A nanobody against a calcium-binding protein from Alphaproteobacteria

The target is a calcium-binding protein from Alphaproteobacteria, possibly just one domain of it, and the binder is a nanobody. Every structure and every verdict on binding below was computed; nothing was measured at the bench.

Target sequence: MNGGNGADAFVFNSALAANIDNIIGFNVADDTIWLENAVFTGLANGILAASAFAANLTGFATDASDRIIFETDTGNLFFDVDGTGASARVQFAVLSAGLAVTNLDFFVV
Starting nanobody sequence: QVQLQESGGGLVQAGGSLRLSCAASGNLSSLPIVGWYRQAPGKEREFVAAIFSGGRTSYADSVKGRFTISRDNAKNTVYLQMNSLKPEDTAVYYCASIKHDYWGQGTQVTVSS

This is the structural model for those sequences.
Amino acid sequence: MNGGNGADAFVFNSALAANIDNIIGFNVADDTIWLENAVFTGLANGILAASAFAANLTGFATDASDRIIFETDTGNLFFDVDGTGASARVQFAVLSAGLAVTNLDFFVV
Amino acid sequence: QVQLQESGGGLVQAGGSLRLSCAASGNLSSLPIVGWYRQAPGKEREFVAAIFSGGRTSYADSVKGRFTISRDNAKNTVYLQMNSLKPEDTAVYYCASIKHDYWGQGTQVTVSS
Repeated sequence: MNGGNGADAFVFNSALAANIDNIIGFNVADDTIWLENAVFTGLANGILAASAFAANLTGFATDASDRIIFETDTGNLFFDVDGTGASARVQFAVLSAGLAVTNLDFFVV
Repeated sequence: QVQLQESGGGLVQAGGSLRLSCAASGNLSSLPIVGWYRQAPGKEREFVAAIFSGGRTSYADSVKGRFTISRDNAKNTVYLQMNSLKPEDTAVYYCASIKHDYWGQGTQVTVSS
């Protein structure tokens, strides 16, 4: 997926792990990643809750509430249905490394 | 900095309609996502509808088919057309610039049975 100029929405509604998307040129000020909750199960509609987001160097959840994890040095994005629980994370996308991604860049539909 | 002001709330009978307006003080086209949230007494604020600057829309399941969000960039205004209103729609409705976490002060919608 390529982000052009202006505000873009990058929609993820396909089965996870089968489709790891490279998002080139994601702009944290203007662009938004849309997550279908039928695919990203357990997320409330609207902006991603801050408690459900983690950004770190490991790409792993750090507590039981983490759901979307941004691995800051690789740009990898993961979904983890139970955070630090037994379920393994699943990669669904790659952004540019070092982006200042927050929960405000994700919108659950 | 953009300020958001809601209007159009009021009292309406079940089955009726209202149109909410969200006037932006700045350039509406510079806001990536503008949306509506609502909060009923004793409940958490919940998502209602959003419109992306490119025109894409999203709705909560509870309002799909009844509510329509639209944008008029020339008037710097986002609208929420609410049809087939139910008592369960009673809430304070907030307009928000979602990526910036900017919120209006809210407008009360009361749906009587």

The first candidate carried three swaps: I33T in CDR1, with S53V and R56W in CDR2. Together they were expected to reduce affinity, so the starting design stayed the current lead. There, I33 rested against the target's T32, R56 lay along the target's W34, and S53 only grazed A7. With the swaps in place, the model gave no reliable position for any of the three. Threonine is more polar than isoleucine, which may have weakened the contact at 33, but the bundle hides each swap's share.

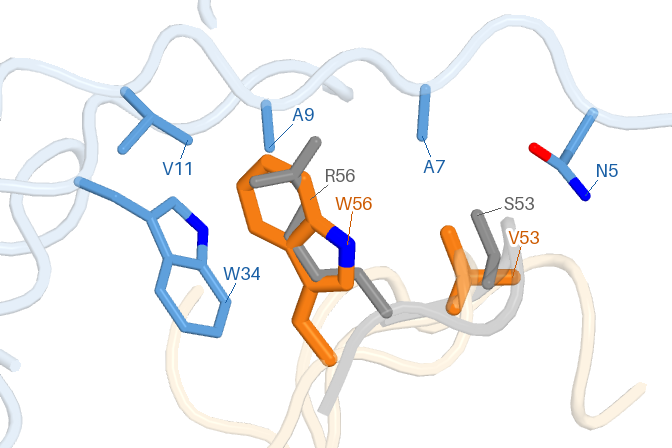
Close-up of R56W and S53V, with the old side chains in gray, the new ones in orange and the target's residues, including A7 and W34, in blue. Dashes in these pictures mark polar contacts in a single prediction; the description keeps to bonds found in a majority of the models.

The next candidate combined I33V in CDR1 with A50E and S53D in CDR2. The modelled interface deteriorated, and the current lead was kept. A50 had sat against the target's F107, a greasy aromatic ring, while I33 touched T32 and S53 skimmed A7. None of the new side chains could be placed with confidence. Two added negative charges, one of them facing F107, probably suited this surface poorly, though I33V may have contributed too.

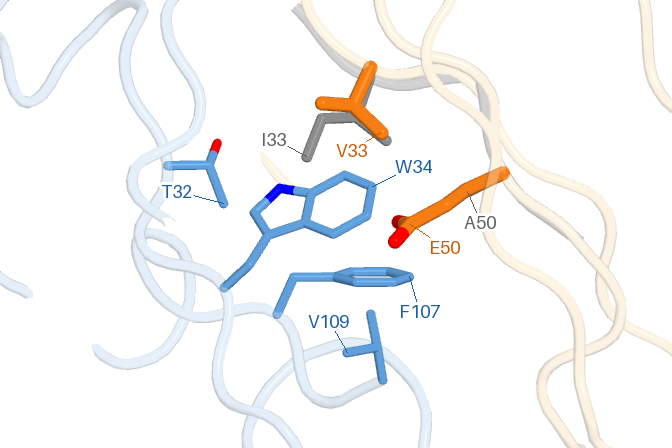
Close-up of I33V and A50E, laid onto the earlier design's pose, near the target's T32, W34 and F107.

Three neighbouring CDR2 swaps followed: F52Y, R56S and T57P. This candidate was expected to reduce affinity, and the lead did not change. F52 and R56 had both packed against the target's W34, while T57 had no steady contact. The prediction did not settle on a dependable pose. Serine is much smaller than arginine, so lost cover over W34 is one possible reason; the separate effects of F52Y and T57P cannot be read from this result.

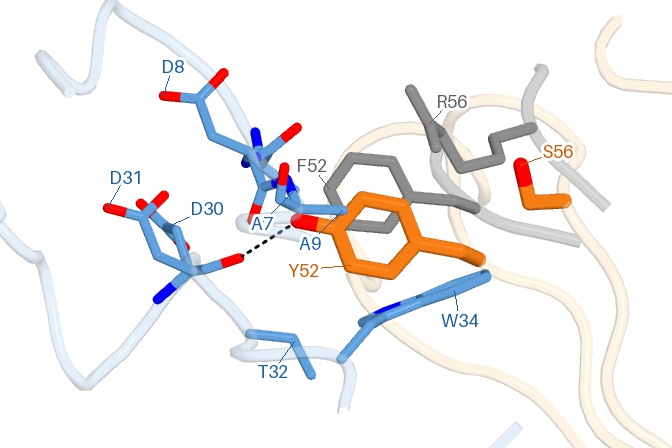
Close-up of F52Y and R56S, with the target's A7, D30, T32 and W34 among the residues drawn.

S53Y, in CDR2, was then tried alone. Predicted affinity was essentially unchanged, and the current lead stayed as it was. The serine had only brushed the target's A7; the tyrosine settled firmly against it. A7 is a small residue, so a larger partner may simply have had little to gain there.

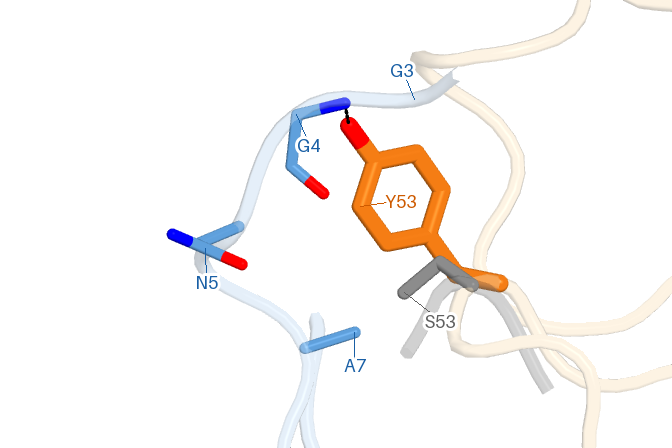
Close-up of S53Y beside the target's N5 and A7.

P32V, a single swap in CDR1, came next. It left the modelled interface about as good as before, and the lead was not replaced. Proline had packed against the target's A7 and D30, and valine packed against the same two residues. Both side chains are compact and nonpolar, which probably explains why the exchange was neutral.

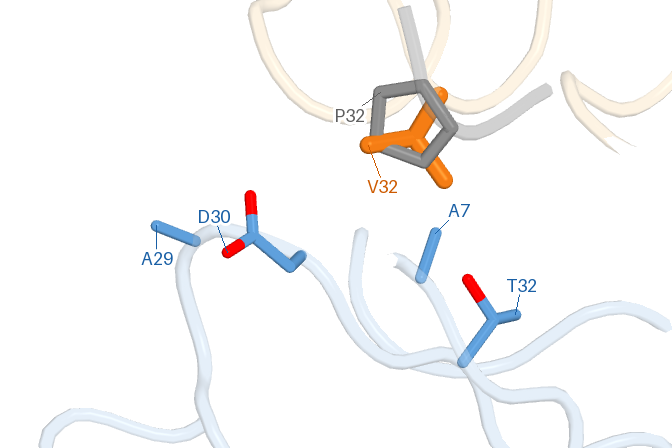
Close-up of P32V near the target's A7, D30 and T32.

Another single swap in CDR1 was I33N. It was expected to reduce affinity, so I33 was retained. The isoleucine had lain against the target's T32, whereas the asparagine had no trustworthy placement. Since nothing else changed, the loss belongs to this swap. A polar amide is probably a poor substitute for a greasy side chain here.

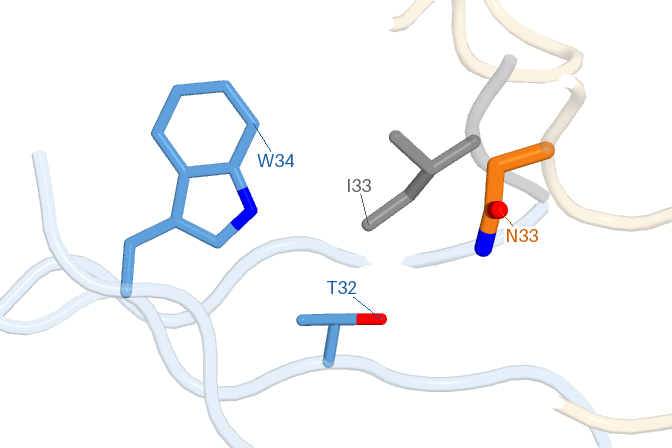
Close-up of I33N near the target's T32 and W34.

The following candidate joined F52W and S58H in CDR2 with K99R in CDR3. The modelled interface deteriorated, and the current lead held. In that lead, F52 packed on the target's W34 and S58 on F107. K99 did more: its side chain formed a salt bridge with D105, hydrogen-bonded to the backbone of V28 and D31, and packed on D30 and D31. No confident arrangement replaced these contacts. Arginine keeps the positive charge, so charge loss cannot be the explanation, and the bundle does not show which swap did the harm.

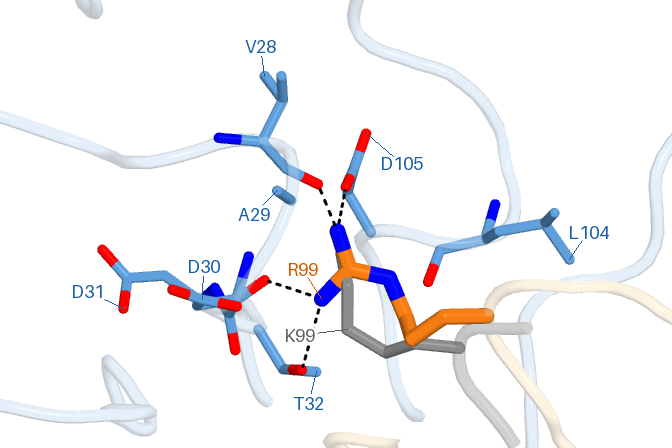
Close-up of K99R, with the target's V28, D30, D31 and D105 among the residues drawn.

K99R also appeared in the next candidate, this time with R56Y and T57M in CDR2. The set was expected to reduce affinity, and none of it was carried forward. R56 had covered the target's W34, K99 had held its network around D30, D31 and D105, and T57 had touched nothing steadily. The new side chains had no dependable positions. R56Y removed a positive charge near an acidic target, a plausible but unproven cause.

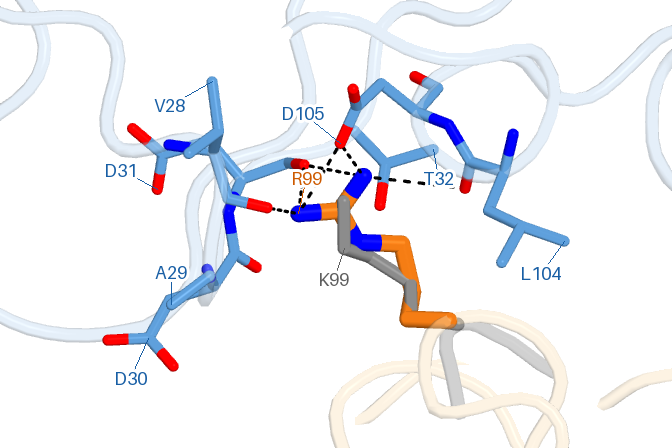
Close-up of K99R in the candidate that also carried R56Y and T57M, near the target's D30, D31, L104 and D105.

Three leucines were then introduced together: P32L and I33L in CDR1, and R56L in CDR2. The result was a weaker predicted interface, leaving the lead unchanged. P32 had packed on the target's A7 and D30, I33 on T32, and R56 on W34; none of the leucines found a reliable pose. All three are greasy, so hydrophobic character alone evidently did not secure a good fit, but the individual effects remain unknown.

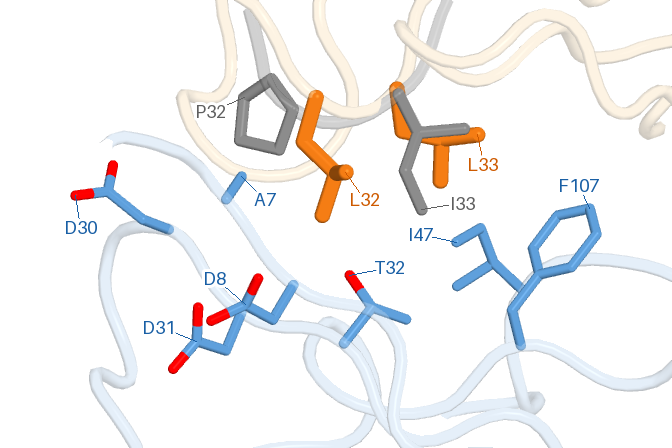
Close-up of P32L and I33L near the target's A7, D30, T32 and F107.

A further candidate paired I33L in CDR1 with R56S and S58T in CDR2. Affinity was expected to fall, and the current lead remained in place. I33 had touched the target's T32, R56 had lain on W34, and S58 had packed on F107. The model could not place their replacements convincingly. The shorter serine may have left W34 less covered, while the parts played by I33L and S58T stay unresolved.

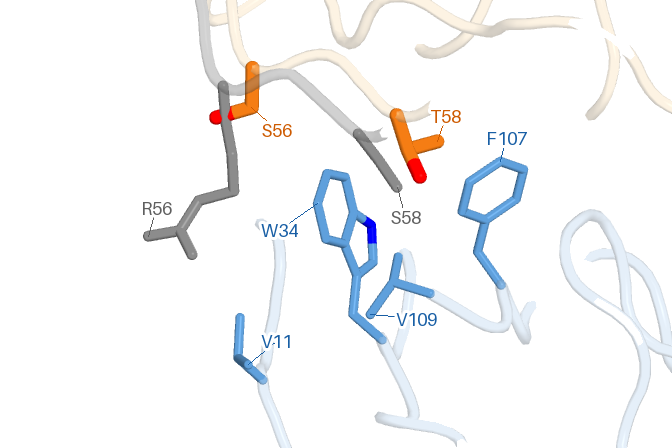
Close-up of S58T and R56S near the target's W34, F107 and V109.

I98L, in CDR3, was a single swap between two greasy residues of the same size. It was expected to enhance affinity by a large margin and became the current lead. The isoleucine had packed against the target's I47; the leucine made only light contact with I47, L104 and F107. Those contacts do not account for so large a gain. A better fit of leucine's different branching is possible, but the model does not demonstrate it.

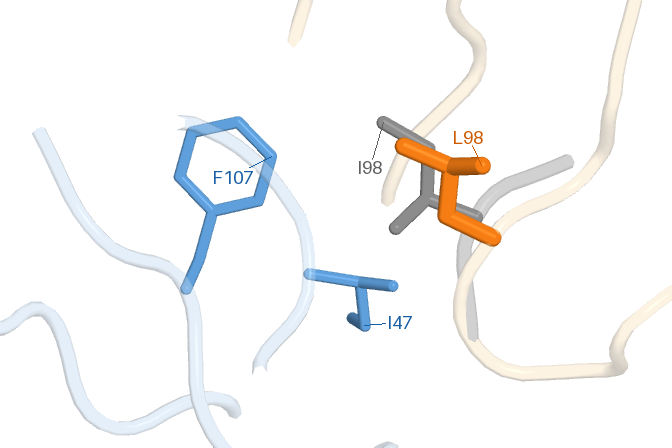
Close-up of I98L beside the target's I47 and F107.

On that background, a candidate combined L28I in CDR1 with S53R and R56E in CDR2. The modelled interface improved, and all three swaps were carried forward. Position 28 had no steady target contact before or after. S53 had barely reached the target's A7, whereas R53 formed a salt bridge with D30. E56 still packed on W34, as R56 had. The new pairing of opposite charges is a likely contributor, although the three swaps were never separated.

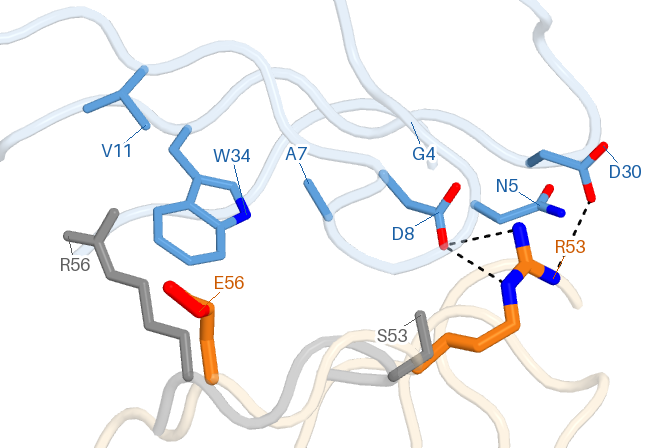
Close-up of S53R and R56E near the target's A7, D30 and W34.

The next three swaps were all in CDR2: R53N, E56L and S58E. Predicted affinity fell sharply, so the current lead kept R53, E56 and S58. N53 lost the salt bridge with the target's D30 and merely grazed A7. L56 still covered W34, and E58 packed among W34, F107 and V109. L98 gained a contact with I47, while I33 lost one with F107. The missing salt bridge and a charged group set among greasy residues both probably hurt, in proportions the bundle conceals.

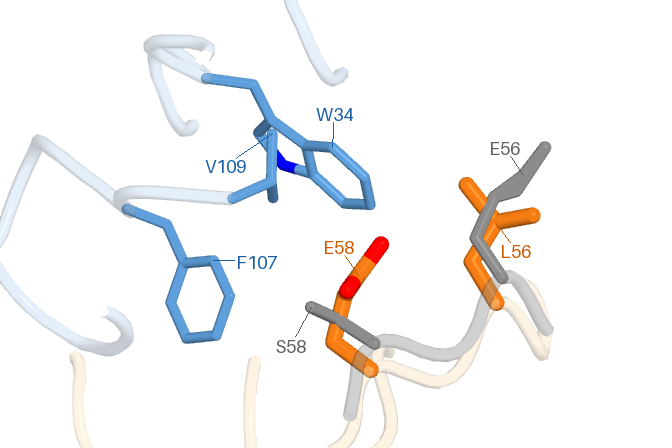
Close-up of S58E and E56L near the target's W34, F107 and V109.

I33N was then revisited in CDR1, alongside A50I and G54S in CDR2. This candidate was expected to bind far more weakly, and the lead stood. In the lead, I33 packed on the target's T32 and F107, A50 packed on F107, and G54 had no steady contact. No replacement had a believable position. Asparagine's polarity probably suited the greasy contact with F107 badly, but the size of the drop cannot be assigned to one swap.

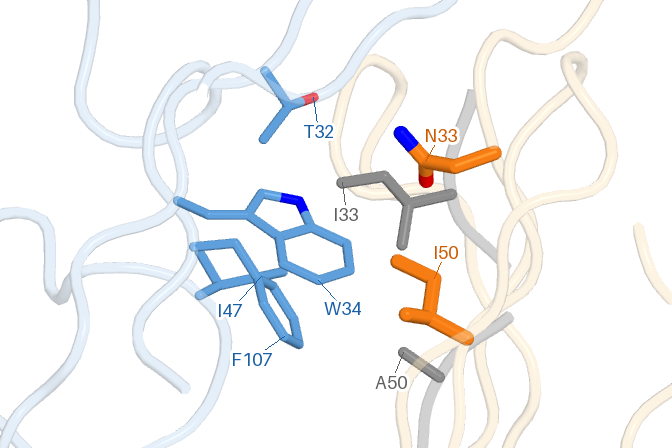
Close-up of I33N and A50I near the target's T32, W34 and F107.

Another bundle brought L31I in CDR1, T57L in CDR2 and H100T in CDR3. It was expected to enhance affinity, and it became the current lead with all three swaps. Positions 31 and 57 had no steady target contact in either version. H100 had lightly touched the target's A29; T100 lightly touched L104 instead. Elsewhere, L98 now packed on I47. That extra greasy contact may have helped, but the contacts offer only a partial explanation and single out no swap.

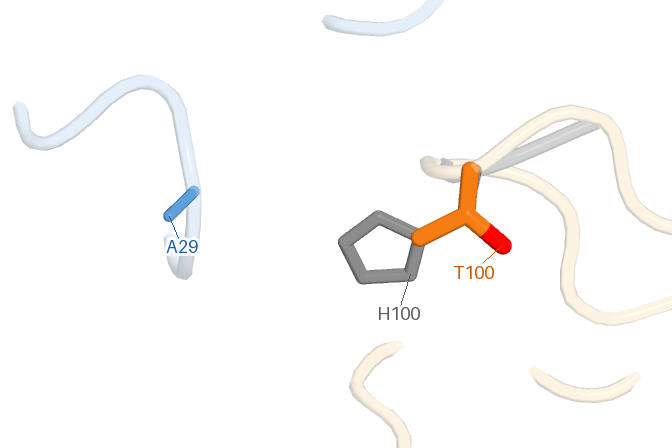
Close-up of H100T near the target's A29.

F52L tested one CDR2 position alone. The predicted loss of affinity was large, so F52 stayed. The phenylalanine had packed on the target's T32, W34 and F107, while the leucine kept only W34. P32 picked up a contact with D30, but L98 lost its hold on I47. Leucine has no aromatic ring, and its smaller reach probably explains the thinner contact.

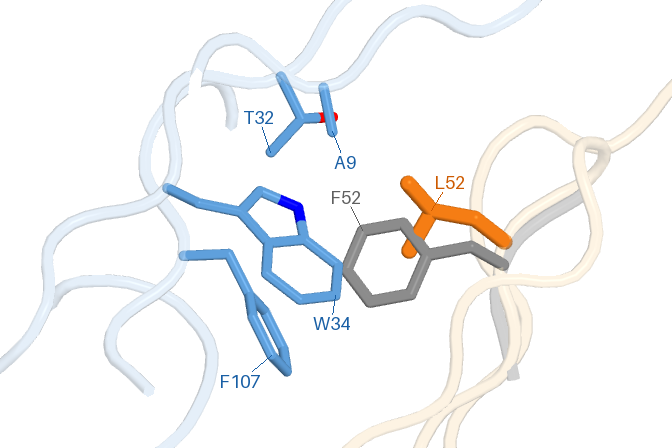
Close-up of F52L near the target's T32, W34 and F107.

F52Q put a polar side chain at the same CDR2 position. The modelled interface deteriorated badly, and the lead was unchanged. The glutamine side chain hydrogen-bonded to the backbone of the target's A7 and packed on A9 and W34, but the phenylalanine's contacts with T32 and F107 were gone. L98 gained a contact with F107. One new hydrogen bond apparently did not repay the loss of a greasy aromatic side chain.

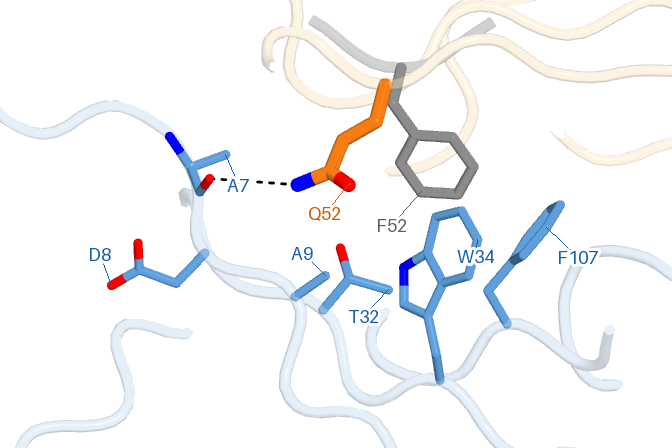
Close-up of F52Q near the target's A7, A9, W34 and F107.

A50I, also in CDR2, was examined alone. It was expected to reduce affinity severely and was not adopted. The isoleucine kept the alanine's contact with the target's F107 and added W34, and P32 gained D30. In exchange, F52 lost F107, and K99 lost both its packing on D31 and its hydrogen bond to the backbone of L104. The bulkier side chain probably disturbed its neighbours, costing more than it gained.

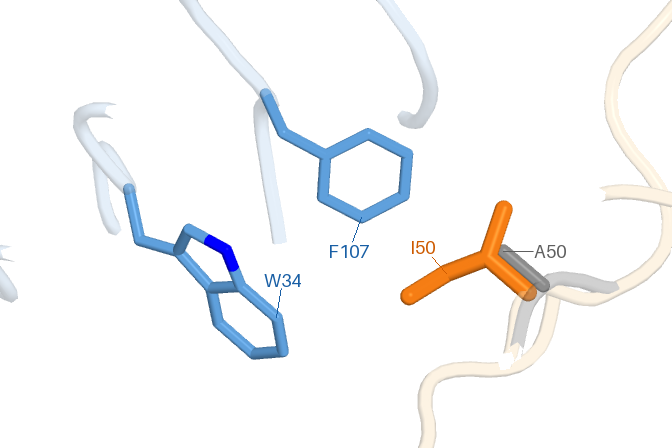
Close-up of A50I near the target's W34 and F107.

The overall best was therefore the lead carrying L28I, L31I, S53R, R56E, T57L, I98L and H100T, with a predicted affinity far better than the starting design's, though its modelled interface earned only moderate confidence.

Final nanobody sequence: QVQLQESGGGLVQAGGSLRLSCAASGNISSIPIVGWYRQAPGKEREFVAAIFRGGELSYADSVKGRFTISRDNAKNTVYLQMNSLKPEDTAVYYCASLKTDYWGQGTQVTVSS

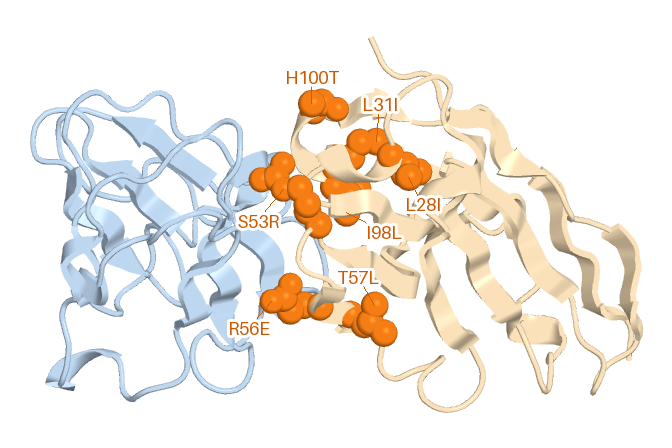
The whole final complex, with the target in pale blue, the nanobody in pale orange and the side chains that differ from the start as orange spheres.

The predictions favor a binder that meets this target's greasy strand surface with close-fitting nonpolar side chains and its acidic loops with positive charge. Position 52 wants phenylalanine: leucine and glutamine each cost a great deal alone, while tyrosine and tryptophan appeared only in weaker bundles. Position 50 favors small alanine beside F107, since isoleucine alone was costly. Position 33 favors isoleucine; asparagine did harm alone, and threonine, valine and leucine were never tested separately. Position 98 favors leucine, the clearest single gain, even though its contacts do not fully explain why.

For charge, K99 is best kept for its links to D30, D31 and D105; arginine there came only in weaker bundles, so its own effect is open. Arginine at 53 is favored for its salt bridge with D30, while tyrosine there was neutral in the starting design. Glutamate at 56 is compatible with W34, but its own benefit was never isolated. Serine at 58 is the cautious choice, as histidine, threonine and glutamate all came in losing sets. Position 32 tolerated valine in place of proline. Above all, the predictions advise against polar swaps at 33 or 52, added bulk at 50, and giving up the positive charge that faces D30.